A loop-borne tyrosine stands among the nonpolar and charged side chains of the surface considered here, on the probable 3-mercaptopyruvate sulfurtransferase (tum1) of Schizosaccharomyces pombe. An 80-residue minibinder was varied against this target, with each set of script-chosen changes made to the current lead. All structures and effects on binding described below were computed, not measured.

Target sequence: MFSVGKKISFILPIKGVLQKLKDNAQKTVLLDATWYLPTDTKNGKKEYLESRLPGAQYFDIDEAKDHKNPLPHMLPPADEFASYVGKLGIDRNTNVIIYDRKGFFSSPRVFWTFKVFGHEHVFLFPNAFNAWKTEGLELETGEPRTPKPVVYEGAKLNKDLVASFDDIVKVIESPDAAGVHIVDARAHERFLGNVPESRPGLASGHIPTSINIPFTETTAAGITAPKPEEDLEKVFSSHGLTDKSVPIITSCGSGVTASVLFAALKECGFKDVRVYDESWSGYGKRANEDSSLLATGP

Starting binder sequence: DKYVRIRISGVDPELLRKFAEEVQRIAEKYGVKVEIYVDGDTIEITLRGLSEDTAEWLILELRWLAYELGIKVEVEFRKE

Predicted structure:
């Protein structure tokens, strides 16, 4: 059973996007959050510069990060986040609608980032380019629009949405008492430990006590959109996730696809969901040096 | 053969009619067939002739429409 009356979905169809873009009372900014693995031949910034949804600004996951941390894509300091989004014309009252060209891949990471820093007016627009074309709307080409910079006030990290390595250790040391589910969004063979990690120095396997829900189980047509909520609930319940009040920590390789699970779980009404930002990039190195941190197999 | 089914009950008849009219407009946009069945205070709307991609986008639009109108809906997708 799905109830809509009091629940506001952060996943918008084209009609909801267009309604917010037409609203003169509240500013809306579209963000292109397209990101590809380093081994991919495509480049999100290059594609954005060639064409975009009208007025969209580019959010670069590899630029808006903690530059002092060697791990990939770690959350930036709050003041650097504020400075970054302020340059894109986003203040605290701005509606932010985020899309990516794959559909539902890197945009949930940016969505999570905004939520972490307390930005509540943030939404996801899956399969944006196809929806735009189906509506008969034109893309913007040529020089991107230059936004007027604004001041972003009040960015503060919400620890309730982020898990640390210490949080993970507490769960694995006392799994029954912790009452927390750790959910790994990586492909099954990586979870099992059956394939080497692409980066040297990372153990093959998973966090003890964790369960594997490859993020593609929550998406449709490959990775273009999330599954309908009813189907998402079946995916999660088939993995034992039925109690919406139980805390969940999502993890993956570097925090990008863990955010896909974050968005899917929140859409289904799970109340306490955090992303382990380091994910395997940080954990896997520790697990290579300390076998008590490593599990393999089912 | 794939279909999306929507069940609605216990809602003001004027809202149900408006919902059904909007569903029909959305279905025409996607080129899908609409069957509407009324049984007492319950309406069942079935959308057929759609790919999995279309079904997923259609469901998202239907959920947004239900939200806008403040009505509670049950949505089912089948791949048979």
């Amino acid at each position: 059973m799905f109830s809509v009356g009091k629940k506001i979905s952060f996943i918008l169809p084209i009609k909801g996007v267009l309604q917010k873009l037409k609203d003169n009372a509240q500013k809306t900014v579209l963000l292109d959050a397209t990101w590809y693995l380093p081994t991919d031949t495509k480049n999100g910034k290059k594609e954005y510069l060639e064409s975009r949804l009208p007025g969209a600004q580019y959010f670069d996951i590899d630029e808006a990060k903690d530059h002092k941390n060697p791990l990939p894509h770690m959350l930036p300091p709050a003041d650097e986040f504020a400075s970054y989004v302020g340059k894109l014309g986003i203040d605290r009252n701005t509606n932010v609608i985020i899309y990516d060209r794959k559909g539902f891949f890197s945009s949930p990471r940016v969505f999570w980032t905004f939520k972490v820093f307390g930005h509540e007016h943030v939404f996801l627009f899956p399969n944006a380019f196809n929806a735009w074309k189906t509506e008969g709307l034109e893309l913007e080409t040529g020089e991107p629009r230059t936004p007027k910079p604004v001041v972003y006030e009040g960015a503060k990290l919400n620890k309730d949405l982020v898990a640390s390595f210490d949080d993970i250790v507490k769960v694995i040391e006392s799994p029954d008492a912790a009452g927390v589910h750790i959910v790994d969004a990586r492909a099954h063979e990586r979870f099992l430990g059956n394939v080497p990690e692409s980066r040297p120095g990372l153990a093959s396997g998973h966090i003890p006590t964790s369960i594997n829900i490859p993020f593609t189980e929550t998406t449709a047509a490959g990775i273009t959109a999330p599954k309908p909520e009813e189907d998402l609930e079946k995916v999660f319940s088939s993995h034992g996730l039925t109690d919406k009040s139980v805390p969940i920590i999502t993890s993956c390789g570097s925090g990008v696809t863990a955010s896909v699970l974050f968005a899917a779980l929140k859409e289904c009404g799970f109340k306490d969901v955090r992303v382990y930002d380091e994910s395997w990039s940080g954990y896997g190195k520790r697990a290579n040096e300390d076998s008590s941190l490593l599990a393999t197999g089912p | 053969d794939k279909y999306v089914r929507i069940r609605i009950s216990g809602v003001d008849p004027e809202l149900l009619r408006k919902f059904a009219e909007e569903v029909q407009r959305i279905a025409e946009k996607y080129g899908v067939k609409v069957e509407i069945y009324v049984d007492g205070d319950t309406i069942e709307i079935t959308l057929r002739g759609l790919s999995e991609d279309t079904a997923e986008w259609l469901i998202l639009e239907l959920r947004w429409l239900a939200y806008e109108l403040g009505i509670k809906v049950e949505v089912e997708f089948r791949k048979e």

## Variant 1: L15I/K18M/W64F

The changes fell at binder L15 and K18 in helix 1 and W64 in helix 2. The starting design could not be placed reliably on the target, so their contacts were unknown. The predicted classification was affinity-neutral, with both designs faring equally poorly. Placement remained uncertain, and the starting design was kept.

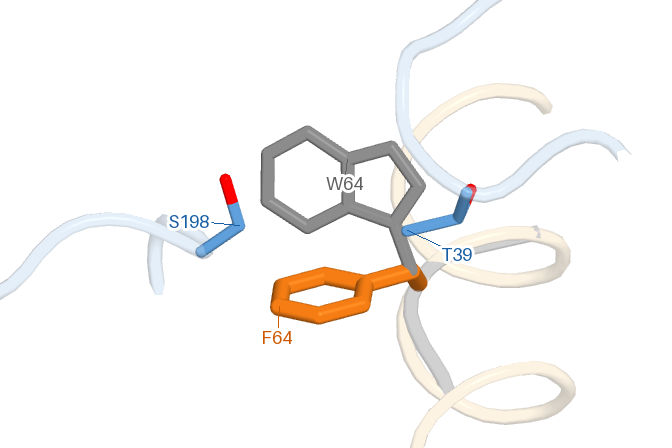
W64F near target T39 and S198, with the old binder overlaid on the new pose (old side chain gray, new one orange, target residues blue). Throughout, dashed lines are the polar contacts of just the one model drawn; the description keeps to bonds found in a majority of the models.

## Variant 2: E22R/W64F

A charge reversal in helix 1 accompanied the same shrinking of binder W64; neither original residue had known partners. Were the binder to take on E22R/W64F, the expected result would be no change in its poor binding. No dependable pose emerged, and neither change was retained.

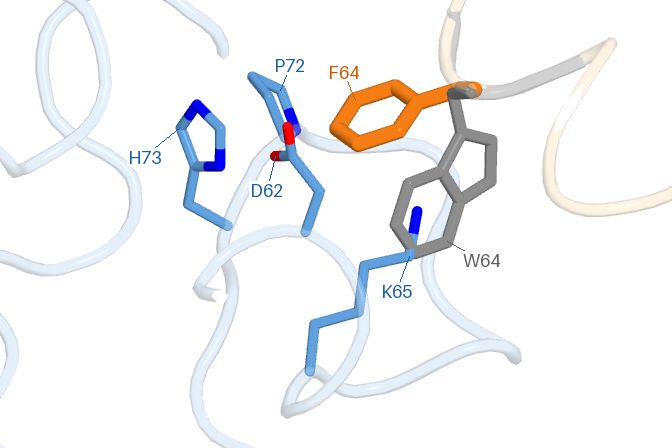
W64F near target D62, K65, P72 and H73, with the old binder overlaid on the new pose.

## Variant 3: Y30H/R63I

Binder Y30 in helix 1 became a smaller histidine, and R63 in helix 2 a nonpolar isoleucine. Neither had assignable contacts. Following Y30H/R63I, the binder was predicted to bind as poorly as the current lead. It still lacked a defined interface and was set aside.

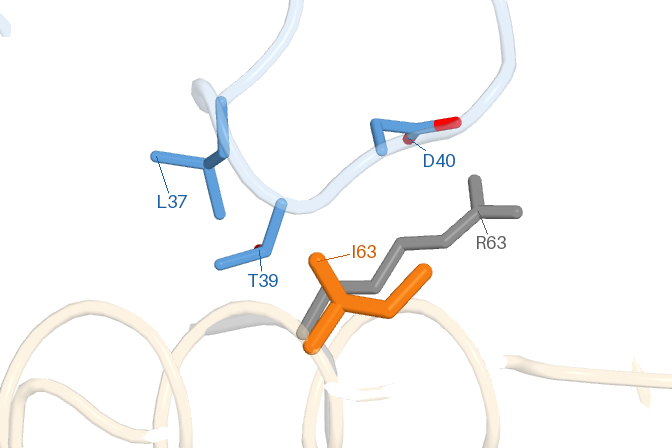
R63I near target L37, T39 and D40, with the old binder overlaid on the new pose.

## Variant 4: Q24I/L60F

Isoleucine replaced polar Q24 in helix 1, and an aromatic ring replaced L60 in helix 2, both without established partners. The prediction flagged Q24I/L60F as probably tighter than the current lead, and both changes were carried forward. Added nonpolar surface may have helped, but the pose stayed unresolved and the two contributions could not be separated.

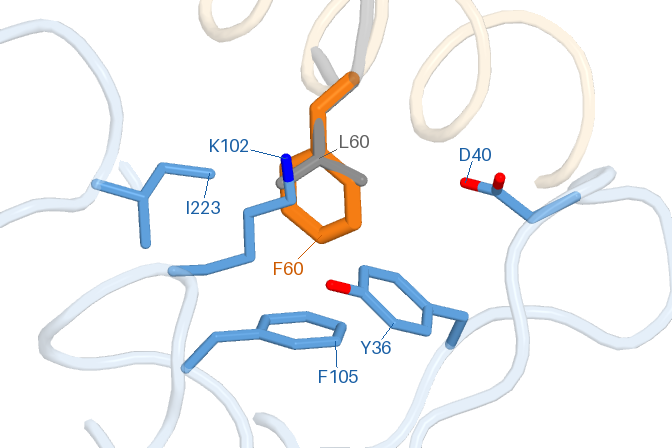
L60F near target Y36, D40, K102, F105 and I223, with the old binder overlaid on the new pose.

## Variant 5: E61K

This change reversed the charge of E61 in helix 2, whose contacts were undetermined. The modelled binding of the E61K variant was weaker than that of the current lead, so glutamate stayed. A positive charge may be poorly tolerated here, although no trustworthy pose supported that inference.

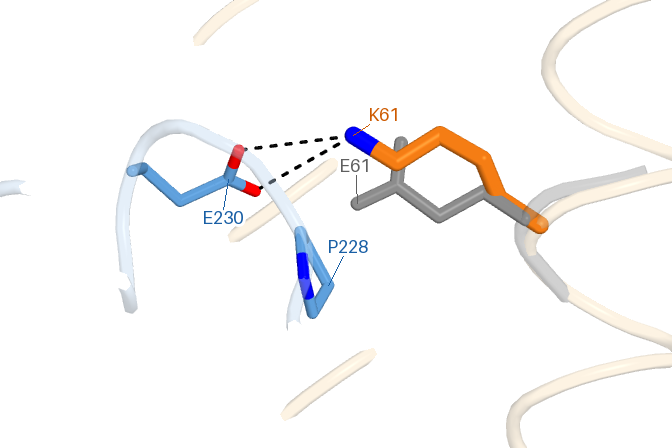
E61K near target P228 and E230, with the old binder overlaid on the new pose.

## Variant 6: K29R

Binder K29 in helix 1, with no known partner, became arginine. Applied to this binder, K29R yielded predicted binding about equivalent to that of the current lead and was not kept. Placement was still uncertain; preserving a long, positive side chain plausibly altered little.

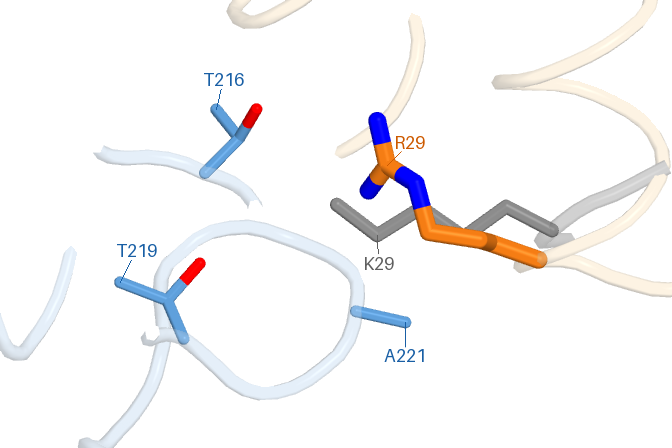
K29R near target T216, T219 and A221.

## Variant 7: E22R

Arginine again replaced E22 in helix 1, this time alone, with the glutamate's contacts still unknown. The computed classification was affinity-reducing, and the change was dropped. Without a settled pose, no contact could explain the loss.

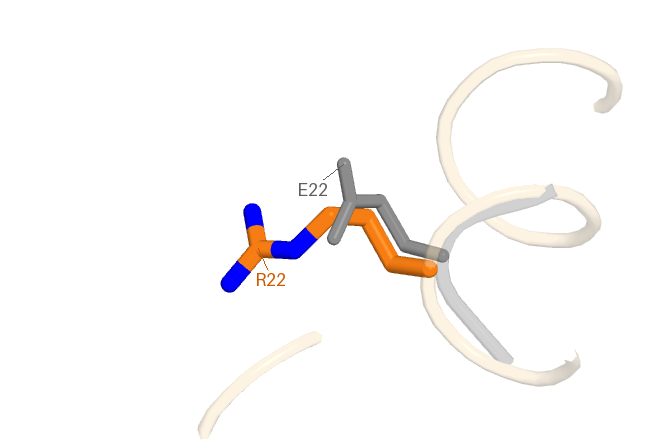
E22R, with the old binder overlaid on the new pose and no target residue near enough to draw.

## Variant 8: D53E/G70D

Binder D53 in helix 2 was lengthened, and loop residue G70 gained an acidic side chain. Neither had defined contacts. Had the binder adopted D53E/G70D, the predicted result would have been essentially unchanged binding. The interface remained undefined, and the current lead stood.

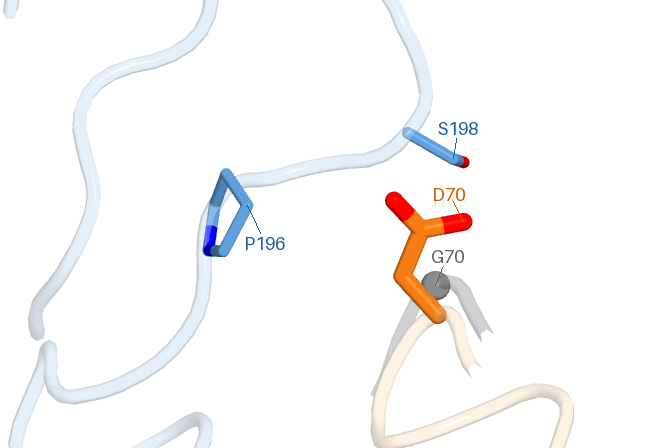
G70D near target P196 and S198.

## Variant 9: D39E/D41G/E61Y

Three acidic binder residues without assigned partners changed: D39 in strand 2, D41 in a loop and E61 in helix 2. Following D39E/D41G/E61Y, the binder was predicted to bind far more tightly, and all three changes were carried forward.

The complex now had a well-defined pose. Binder Y61 rested against target T216, whereas binder E39 and G41 made no consistent contact. A tyrosine ring can cover threonine's methyl group, which may suit this position better than charged glutamate or lysine, but this variant alone could not apportion the gain.

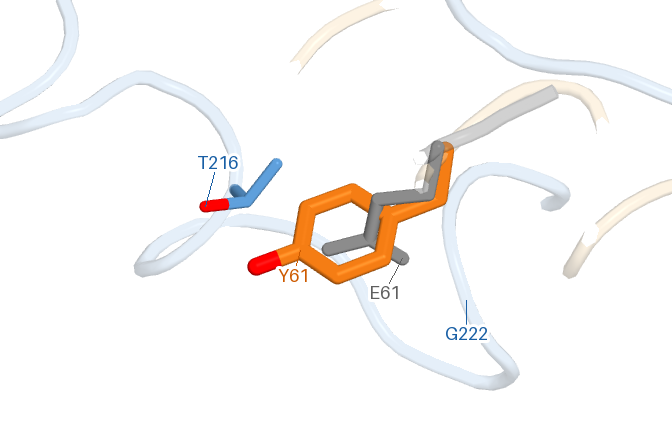
E61Y near target T216 and G222.

## Variant 10: L69M

Binder L69 in helix 2, which lay against target E189, became a more flexible methionine. L69M was flagged as probably indistinguishable from the current lead in predicted binding and was not retained.

M69 also lay against E189. Elsewhere, binder E56 gained a salt bridge to target K42, while binder W64 lost contact with target F105. These shifts may have offset each other.

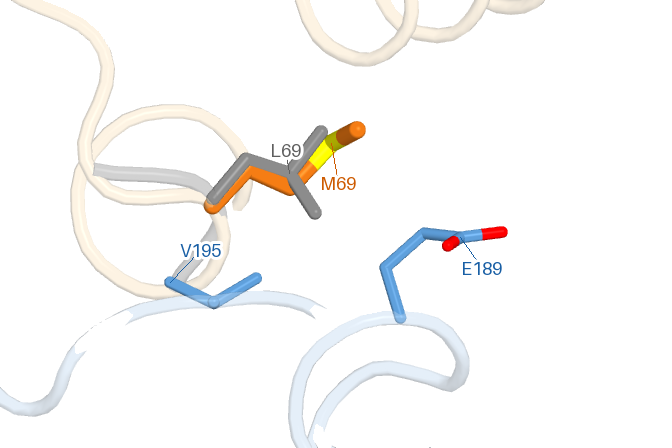
L69M near target E189 and V195.

## Variant 11: E39D/G41D/T54L

Binder positions 39 and 41 reverted to aspartate, and T54 in helix 2 became leucine. None had touched the target consistently. This variant's computed binding was slightly weaker than that of the current lead, which was kept.

The new residues also lacked stable contacts, but packing was lost between binder L15, W57 and W64 and target E189, T224 and F105, respectively, suggesting an indirect effect. Because the reversions cost little, E61Y probably supplied most of the gain in variant 9, although T54L complicated the comparison.

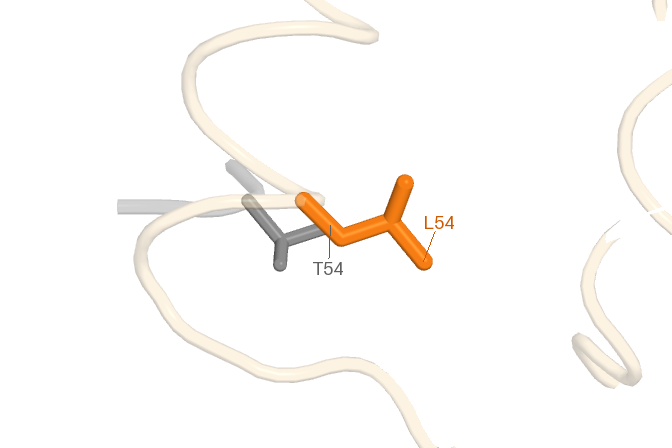
T54L, with no target residue near enough to draw.

## Variant 12: V11M/L69M

Methionine replaced both V11, a binder loop residue with no persistent target contact, and L69, which rested on target E189. Applied together, V11M/L69M yielded a binder predicted to be tighter, and it became the current lead.

M11 made no persistent contact either, and M69 only grazed target E189 and V195. Since L69M alone had been neutral, the gain appeared to require V11M, by itself or in combination. The contacts did not reveal why.

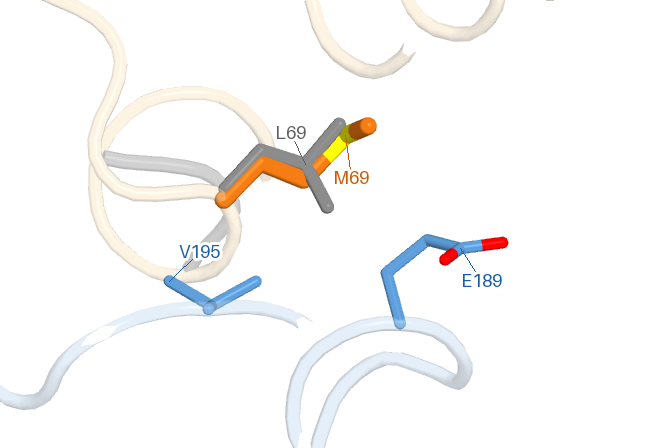
L69M beside target E189 and V195.

## Variant 13: W64V/Y67N

Two aromatic residues in helix 2 became smaller. Binder W64 had nestled against target L37, A187, F215 and T216, and binder Y67 against target L37 and T39. The predicted classification was strongly affinity-reducing, and the changes were discarded.

The binder could no longer be placed reliably. Valine and asparagine probably could not span the largely nonpolar surface the rings had covered, though neither change was tested alone.

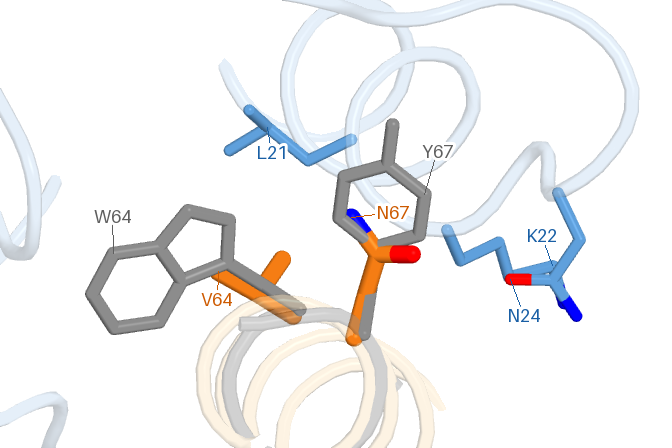
W64V/Y67N near target L21, K22 and N24, with the old binder overlaid on the new pose.

## Variant 14: W57I/Y67M

Nonaromatic hydrophobic residues replaced two rings in helix 2: W57, which had covered target A221 and G222, and Y67, which had met target L37 and T39. Were the binder to take on W57I/Y67M, the expected result would be a large loss of binding, so the current lead stood.

I57 touched target G222 and T224, while M67 kept only L37. Binder I26 and K29 gained packing against target A221, and binder Y30 hydrogen-bonded to its backbone, but binder W64 lost target T216. The new contacts apparently did not compensate, suggesting that ring size and shape mattered at one or both positions.

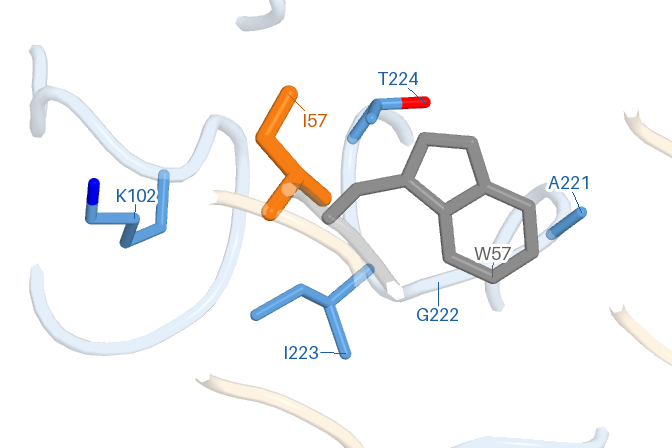
W57I near target K102, A221, G222, I223 and T224.

## Final design and target preferences

Variant 12 was the best design, with predicted binding far better than at the start. It carried V11M/Q24I/D39E/D41G/L60F/E61Y/L69M.

Final binder sequence: DKYVRIRISGMDPELLRKFAEEVIRIAEKYGVKVEIYVEGGTIEITLRGLSEDTAEWLIFYLRWLAYEMGIKVEVEFRKE

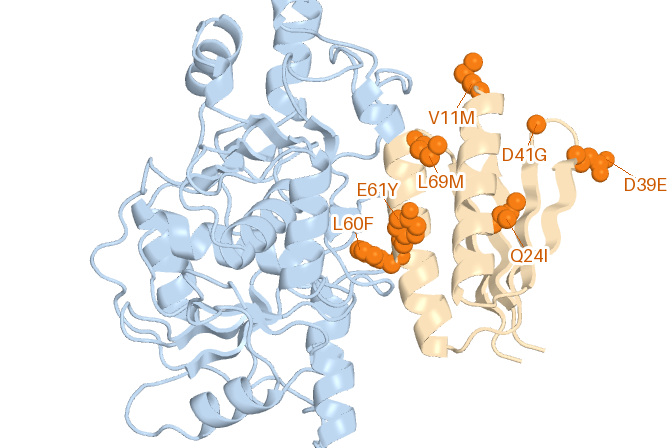
The final complex, with the target pale blue, the binder pale orange and side chains that differ from the start as orange spheres.

The predictions favored a broad aromatic face on binder helix 2. In the confidently modelled final interface, W57 covered target A221 and G222; F60 met target Y36, F105 and I223; and Y61 rested on target T216. W64 bridged target L37, A187, F215 and T216, while Y67 lay against target L37 and T39.

Around this face, the model placed complementary charges. Binder K18, E56 and E68 formed salt bridges with target E189, K102 and R190, respectively. Binder R63 and E68 hydrogen-bonded to the backbone of target T39 and A187, respectively, and nonpolar binder L15 leaned on target E189 and V195. These contacts were not tested individually.

The predictions disfavored lysine at binder position 61, arginine at 22 and, most strongly, replacing Y67 together with either W57 or W64 by smaller, nonaromatic residues.